Biochemist: The target is the [NiFe]-hydrogenase assembly chaperone HybE from Plasticicumulans sp.

Target sequence: MNPAVPPCPPDPSAALEAALTAILDGPMRDVPILNPQLPVAAIGLRRLGPAWFGALLTPWFVNLVLVPDAAPAAAPGTAAEFDLPCGTLGFLHARYGELHVLCCSLLSPVPAVYDEAGARQFAAAALDAVLTPPAPPPRAALSRRELLCGRGARPHE

Starting binder: SVREILEIFEEFEENVLENESIDDEEAEEILEEFKEKLEERADEDEEELVDLLDQMMDMILQLRRNR

Structural biologist: Every structure and outcome here is a computed prediction, untested by experiment.

Biochemist: The first trial makes binder replacements L6Y and L53Y. Is predicted binding tighter or looser?

Structural biologist: Far looser. In the starting binder, L6 rests against target V31 and P32, and L53 grazes target I33. The variant has no reliable placement, so crowding by the larger rings is only a guess.

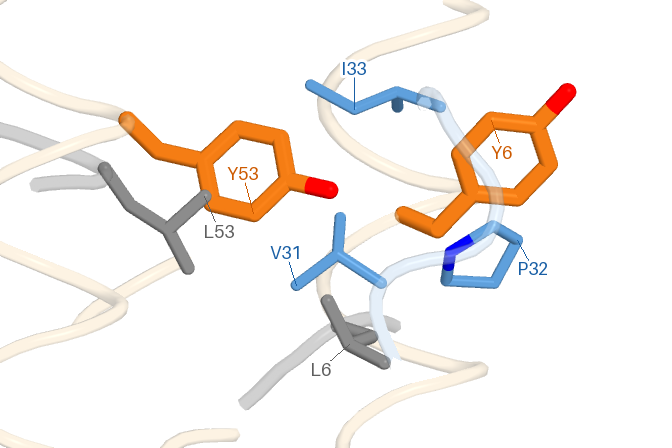
L6Y and L53Y near target V31, P32 and I33, with old side chains gray, new ones orange and target residues blue. Dashes in these pictures mark polar contacts in a single prediction; the text counts only contacts that most of the models share.

Biochemist: Do E13Q and L53E weaken or strengthen modelled binding?

Structural biologist: They weaken it greatly. E13 only brushes target P109, and the new contacts are uncertain. Putting a charge at 53, beside the target's nonpolar I33, may be costly.

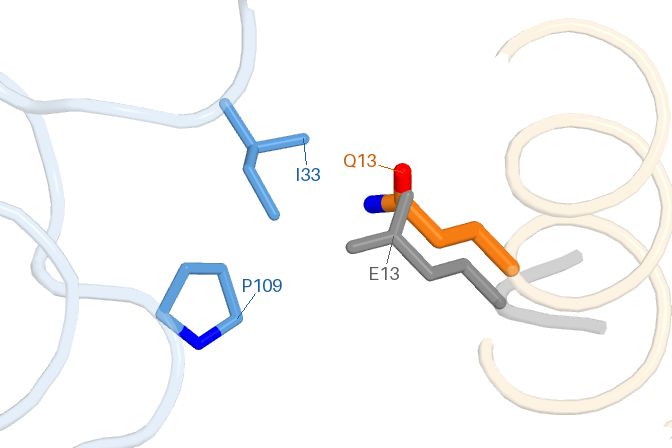
E13Q, overlaid on the earlier pose, near target I33 and P109.

Biochemist: Is F9L with D58S a predicted upgrade?

Structural biologist: No, a downgrade. F9 lies against target I33, while D58 skims target G77 and L92. Leucine might cover I33 less well, but the variant's pose is too doubtful to tell.

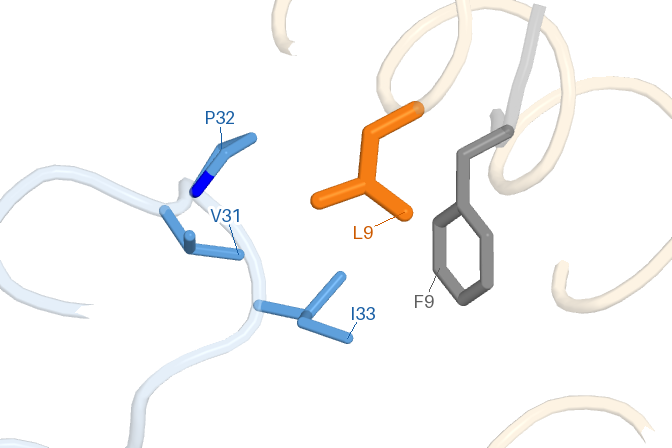
F9L beside target V31, P32 and I33.

Biochemist: Tag the prediction for L6R, E48K, D58E and M59R: better, worse or tie.

Structural biologist: Much worse, with no dependable pose. E48 originally touches target P27, and M59 meets target F61, N63 and S105. Charging the nonpolar contacts at 6 and 59 could hurt, though no replacement is isolated.

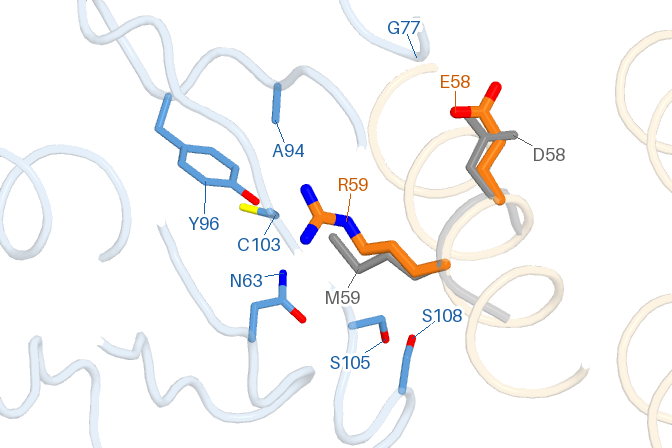
M59R and D58E, overlaid on the earlier pose, near target N63, G77 and S105.

Biochemist: Tighter or looser predicted binding after M59I alone?

Structural biologist: Far looser, and the binder cannot be placed with confidence. Isoleucine is also nonpolar but branches next to the backbone, so it probably cannot follow methionine's flexible path along the target.

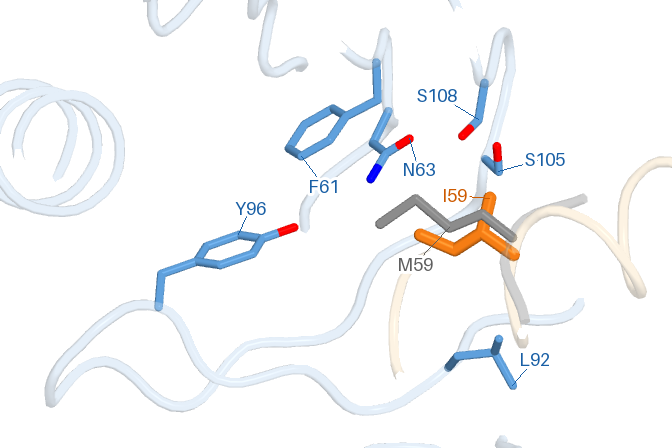
M59I near target F61, N63 and S105.

Biochemist: Do I60V and Q62E weaken or strengthen computed binding?

Structural biologist: They weaken it. I60 contacts target S108, and Q62 hydrogen-bonds to the target backbone at G90 and S105. Valine is shorter and glutamate lacks the amide donor. Either could matter, but the new pose is unreliable.

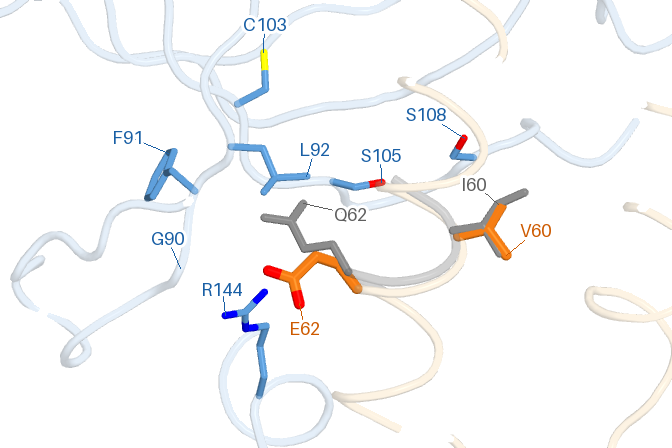
Q62E and I60V near target G90, L92, S105 and S108.

Biochemist: Is I22M an upgrade in the model?

Structural biologist: More of a sidegrade. Neither side chain at this binder loop position keeps contact with the target. Binder L49 picks up target P27, to no evident benefit, and the starting design remains the current lead.

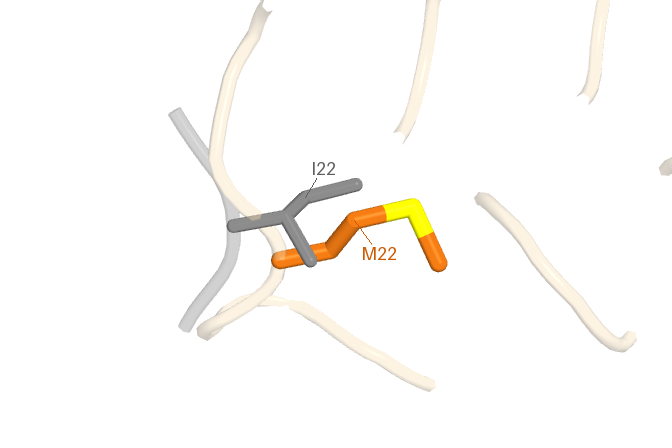
I22M, with no target residue close enough to draw.

Biochemist: Better, worse or tie for M56Y, as predicted?

Structural biologist: Far better. M56, in the binder's third helix, sits against target I33, W60 and P109. Tyrosine keeps those, adds target S108 and hydrogen-bonds to the W60 backbone. Its ring likely fills the nonpolar site while its hydroxyl anchors it. This becomes the current lead.

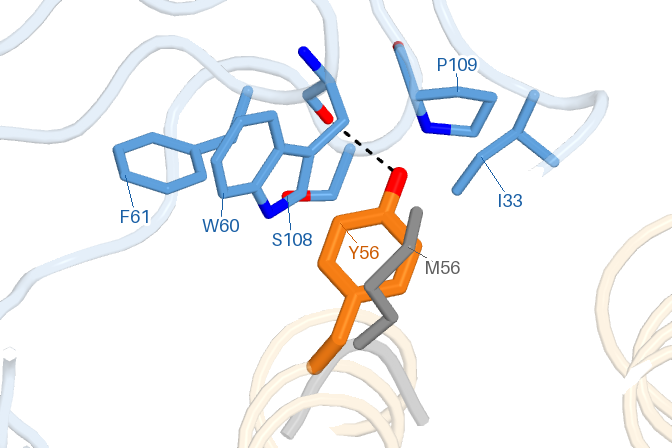
M56Y among target I33, W60, F61, S108 and P109.

Biochemist: With V2R and L6I added, is binding expected to be tighter or looser?

Structural biologist: Tighter. V2 has no lasting contact, whereas arginine reaches the target backbone at P27 and R29 with hydrogen bonds, despite R29's like charge. I6 keeps target P32 but loses V31 here. The new bonds may explain the gain, though the replacements are not separated. Both join the current lead.

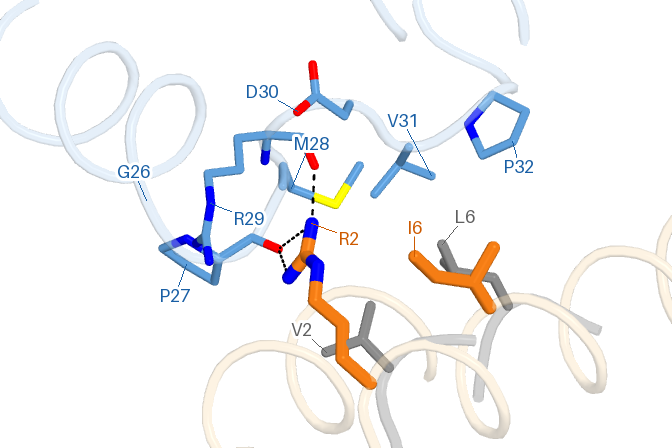
V2R and L6I beside target P27, R29, V31 and P32.

Biochemist: Do E13F, E48W, Q55Y and M59Y weaken or strengthen predicted binding?

Structural biologist: They weaken it sharply. In the current lead, Q55 touches target P76 and A94 and hydrogen-bonds to the R95 backbone, while M59 meets target C103 and S105. So many rings may not fit, but no trustworthy pose shows where.

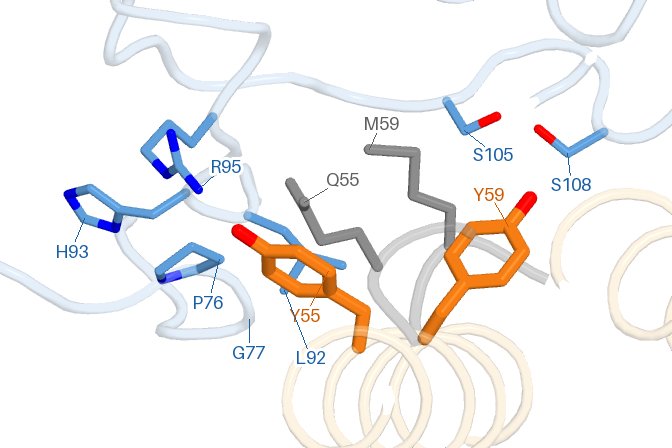
Q55Y and M59Y, overlaid on the earlier pose, near target P76, R95 and S105.

Biochemist: Does the model call L49I with Q55E an upgrade?

Structural biologist: No, a large downgrade. I49 still meets target P27. E55 trades the target's P76, A94 and R95 for contact and a hydrogen bond with its Y96, and binder Y56 loses its bond to target W60. Those lost backbone bonds plausibly outweigh the new one.

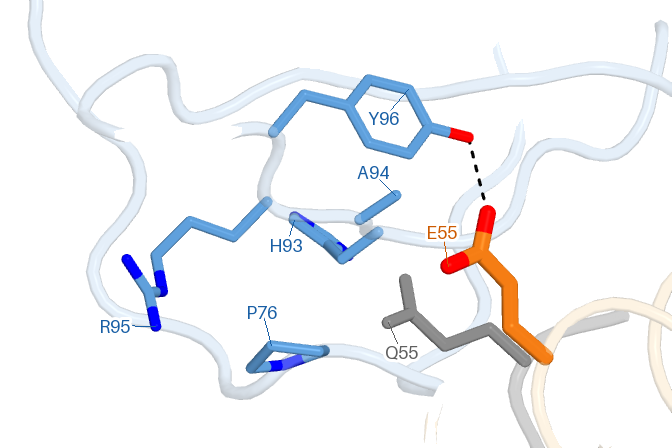
Q55E near target P76, A94, R95 and Y96.

Biochemist: Tag the modelled result of E10M, M57A, M59Q and Q62H: better, worse or tie.

Structural biologist: Better. E10 just grazes target P32, but methionine lies across P32 and I33, a natural nonpolar match. Q62 by now touches only target L92; histidine keeps that and hydrogen-bonds to the target's G90 backbone. Q59 retains target S105, and position 57 stays out of contact. The credit cannot be divided, and all enter the current lead.

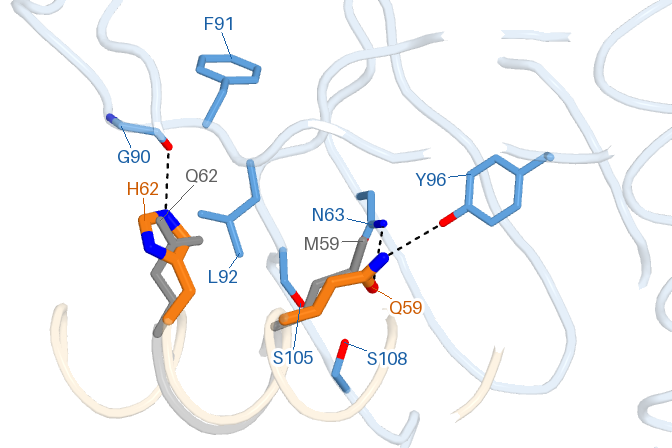
M59Q and Q62H near target G90, L92 and S105.

Biochemist: Tighter or looser after L52V, by prediction?

Structural biologist: Neither, really. Leucine touches target I23, P27 and Y96, while valine touches I23 and M28. This patch seems to accept either nonpolar shape. The current lead keeps L52.

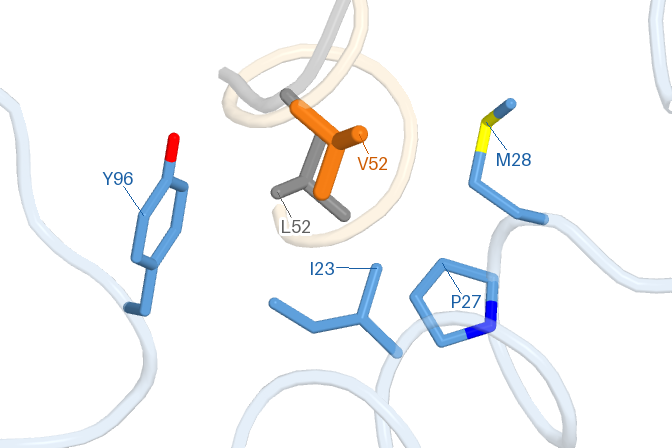
L52V among target I23, P27, M28 and Y96.

Biochemist: Do R2Y, F9M, E13R and Q55R weaken or strengthen modelled binding?

Structural biologist: They weaken it severely. R2 and Q55 bond to the target backbone, and F9 and E13 both lean on target I33. Disturbing these together may be too much, but the variant's contacts cannot be read reliably.

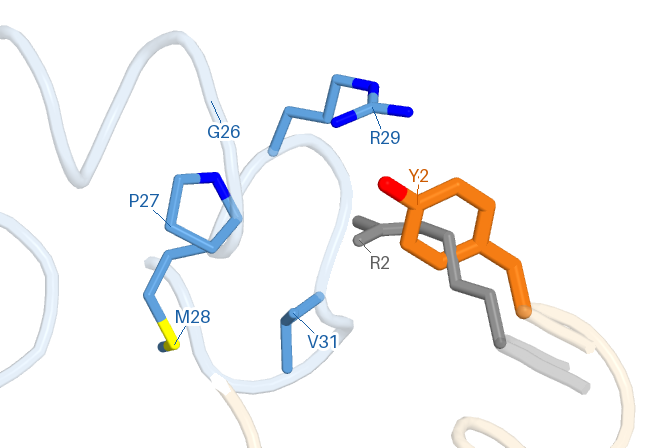
R2Y, overlaid on the earlier pose, near target P27 and R29.

Biochemist: Is E48Y with L49M a computed upgrade?

Structural biologist: No, a sidegrade. Both positions keep target P27, and Y48 adds target I23 and a hydrogen bond to the G97 backbone. Binder D51 gains a salt bridge to target R95. Contacts lost at target R29, A94 and S108 perhaps offset this. The current lead stands.

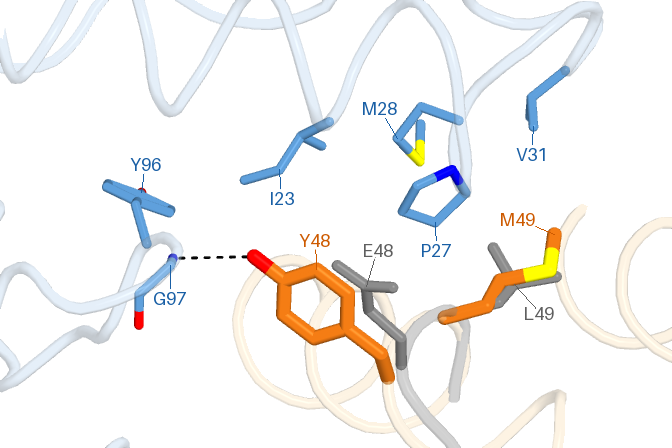
E48Y and L49M near target I23, P27 and G97.

Biochemist: And the predicted tag for Y56M: better, worse or tie?

Structural biologist: Far worse. Methionine retains target I33 and W60 and touches P109, but gives up F61, S108 and the bond to the W60 backbone. This single reversal supports tyrosine's importance, so Y56 stays.

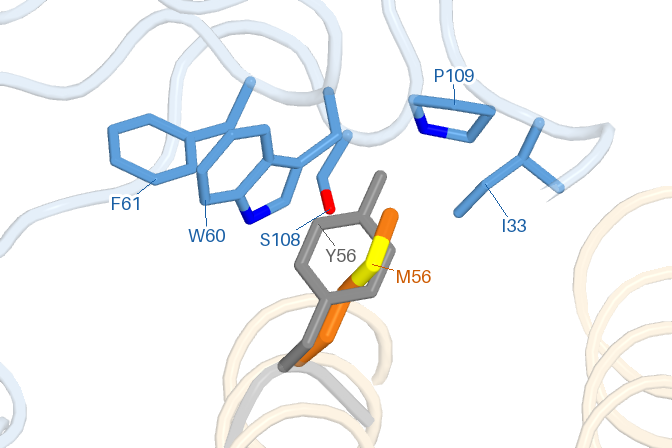
Y56M among target I33, W60, F61, S108 and P109.

Biochemist: Which design is best overall?

Structural biologist: The one carrying V2R, L6I, E10M, M56Y, M57A, M59Q and Q62H. It is predicted to bind far better than the start, with a confidently modelled interface.

Final binder: SRREIIEIFMEFEENVLENESIDDEEAEEILEEFKEKLEERADEDEEELVDLLDQYADQILHLRRNR

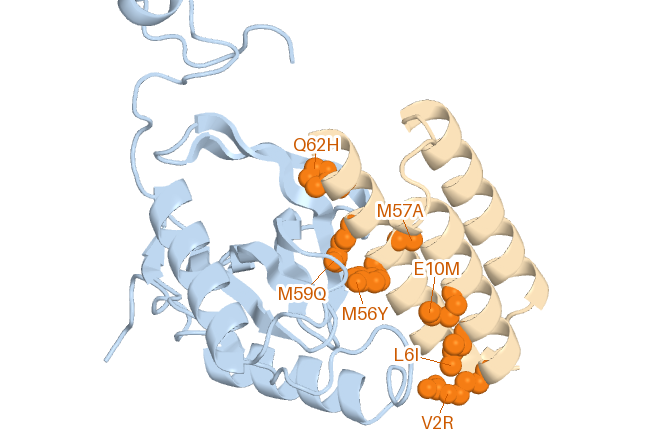
The final complex, with the target pale blue, the binder pale orange and side chains that differ from the start as orange spheres.

Biochemist: What does this target want from a binder?

Structural biologist: Above all, the predictions favor tyrosine at binder position 56, nestled among target I33, W60 and F61 and bonded to the W60 backbone. They favor nonpolar I6, F9 and M10 over the target's V31 to I33 loop, leucine or valine at 52 against target I23, and L63 along target S105 to L107. Binder R2, Q55 and H62 offer hydrogen-bonding groups to the target backbone at P27 and R29, R95, and G90 respectively, though none is tested alone. Position 59 appears to suit a flexible, uncharged chain such as methionine or glutamine.

The clearest things to avoid are isoleucine at 59 and methionine at 56. More tentatively, since they appear only in combinations, the predictions disfavor charges or bulky rings at 6, 53 and 59, and replacing F9 or Q55.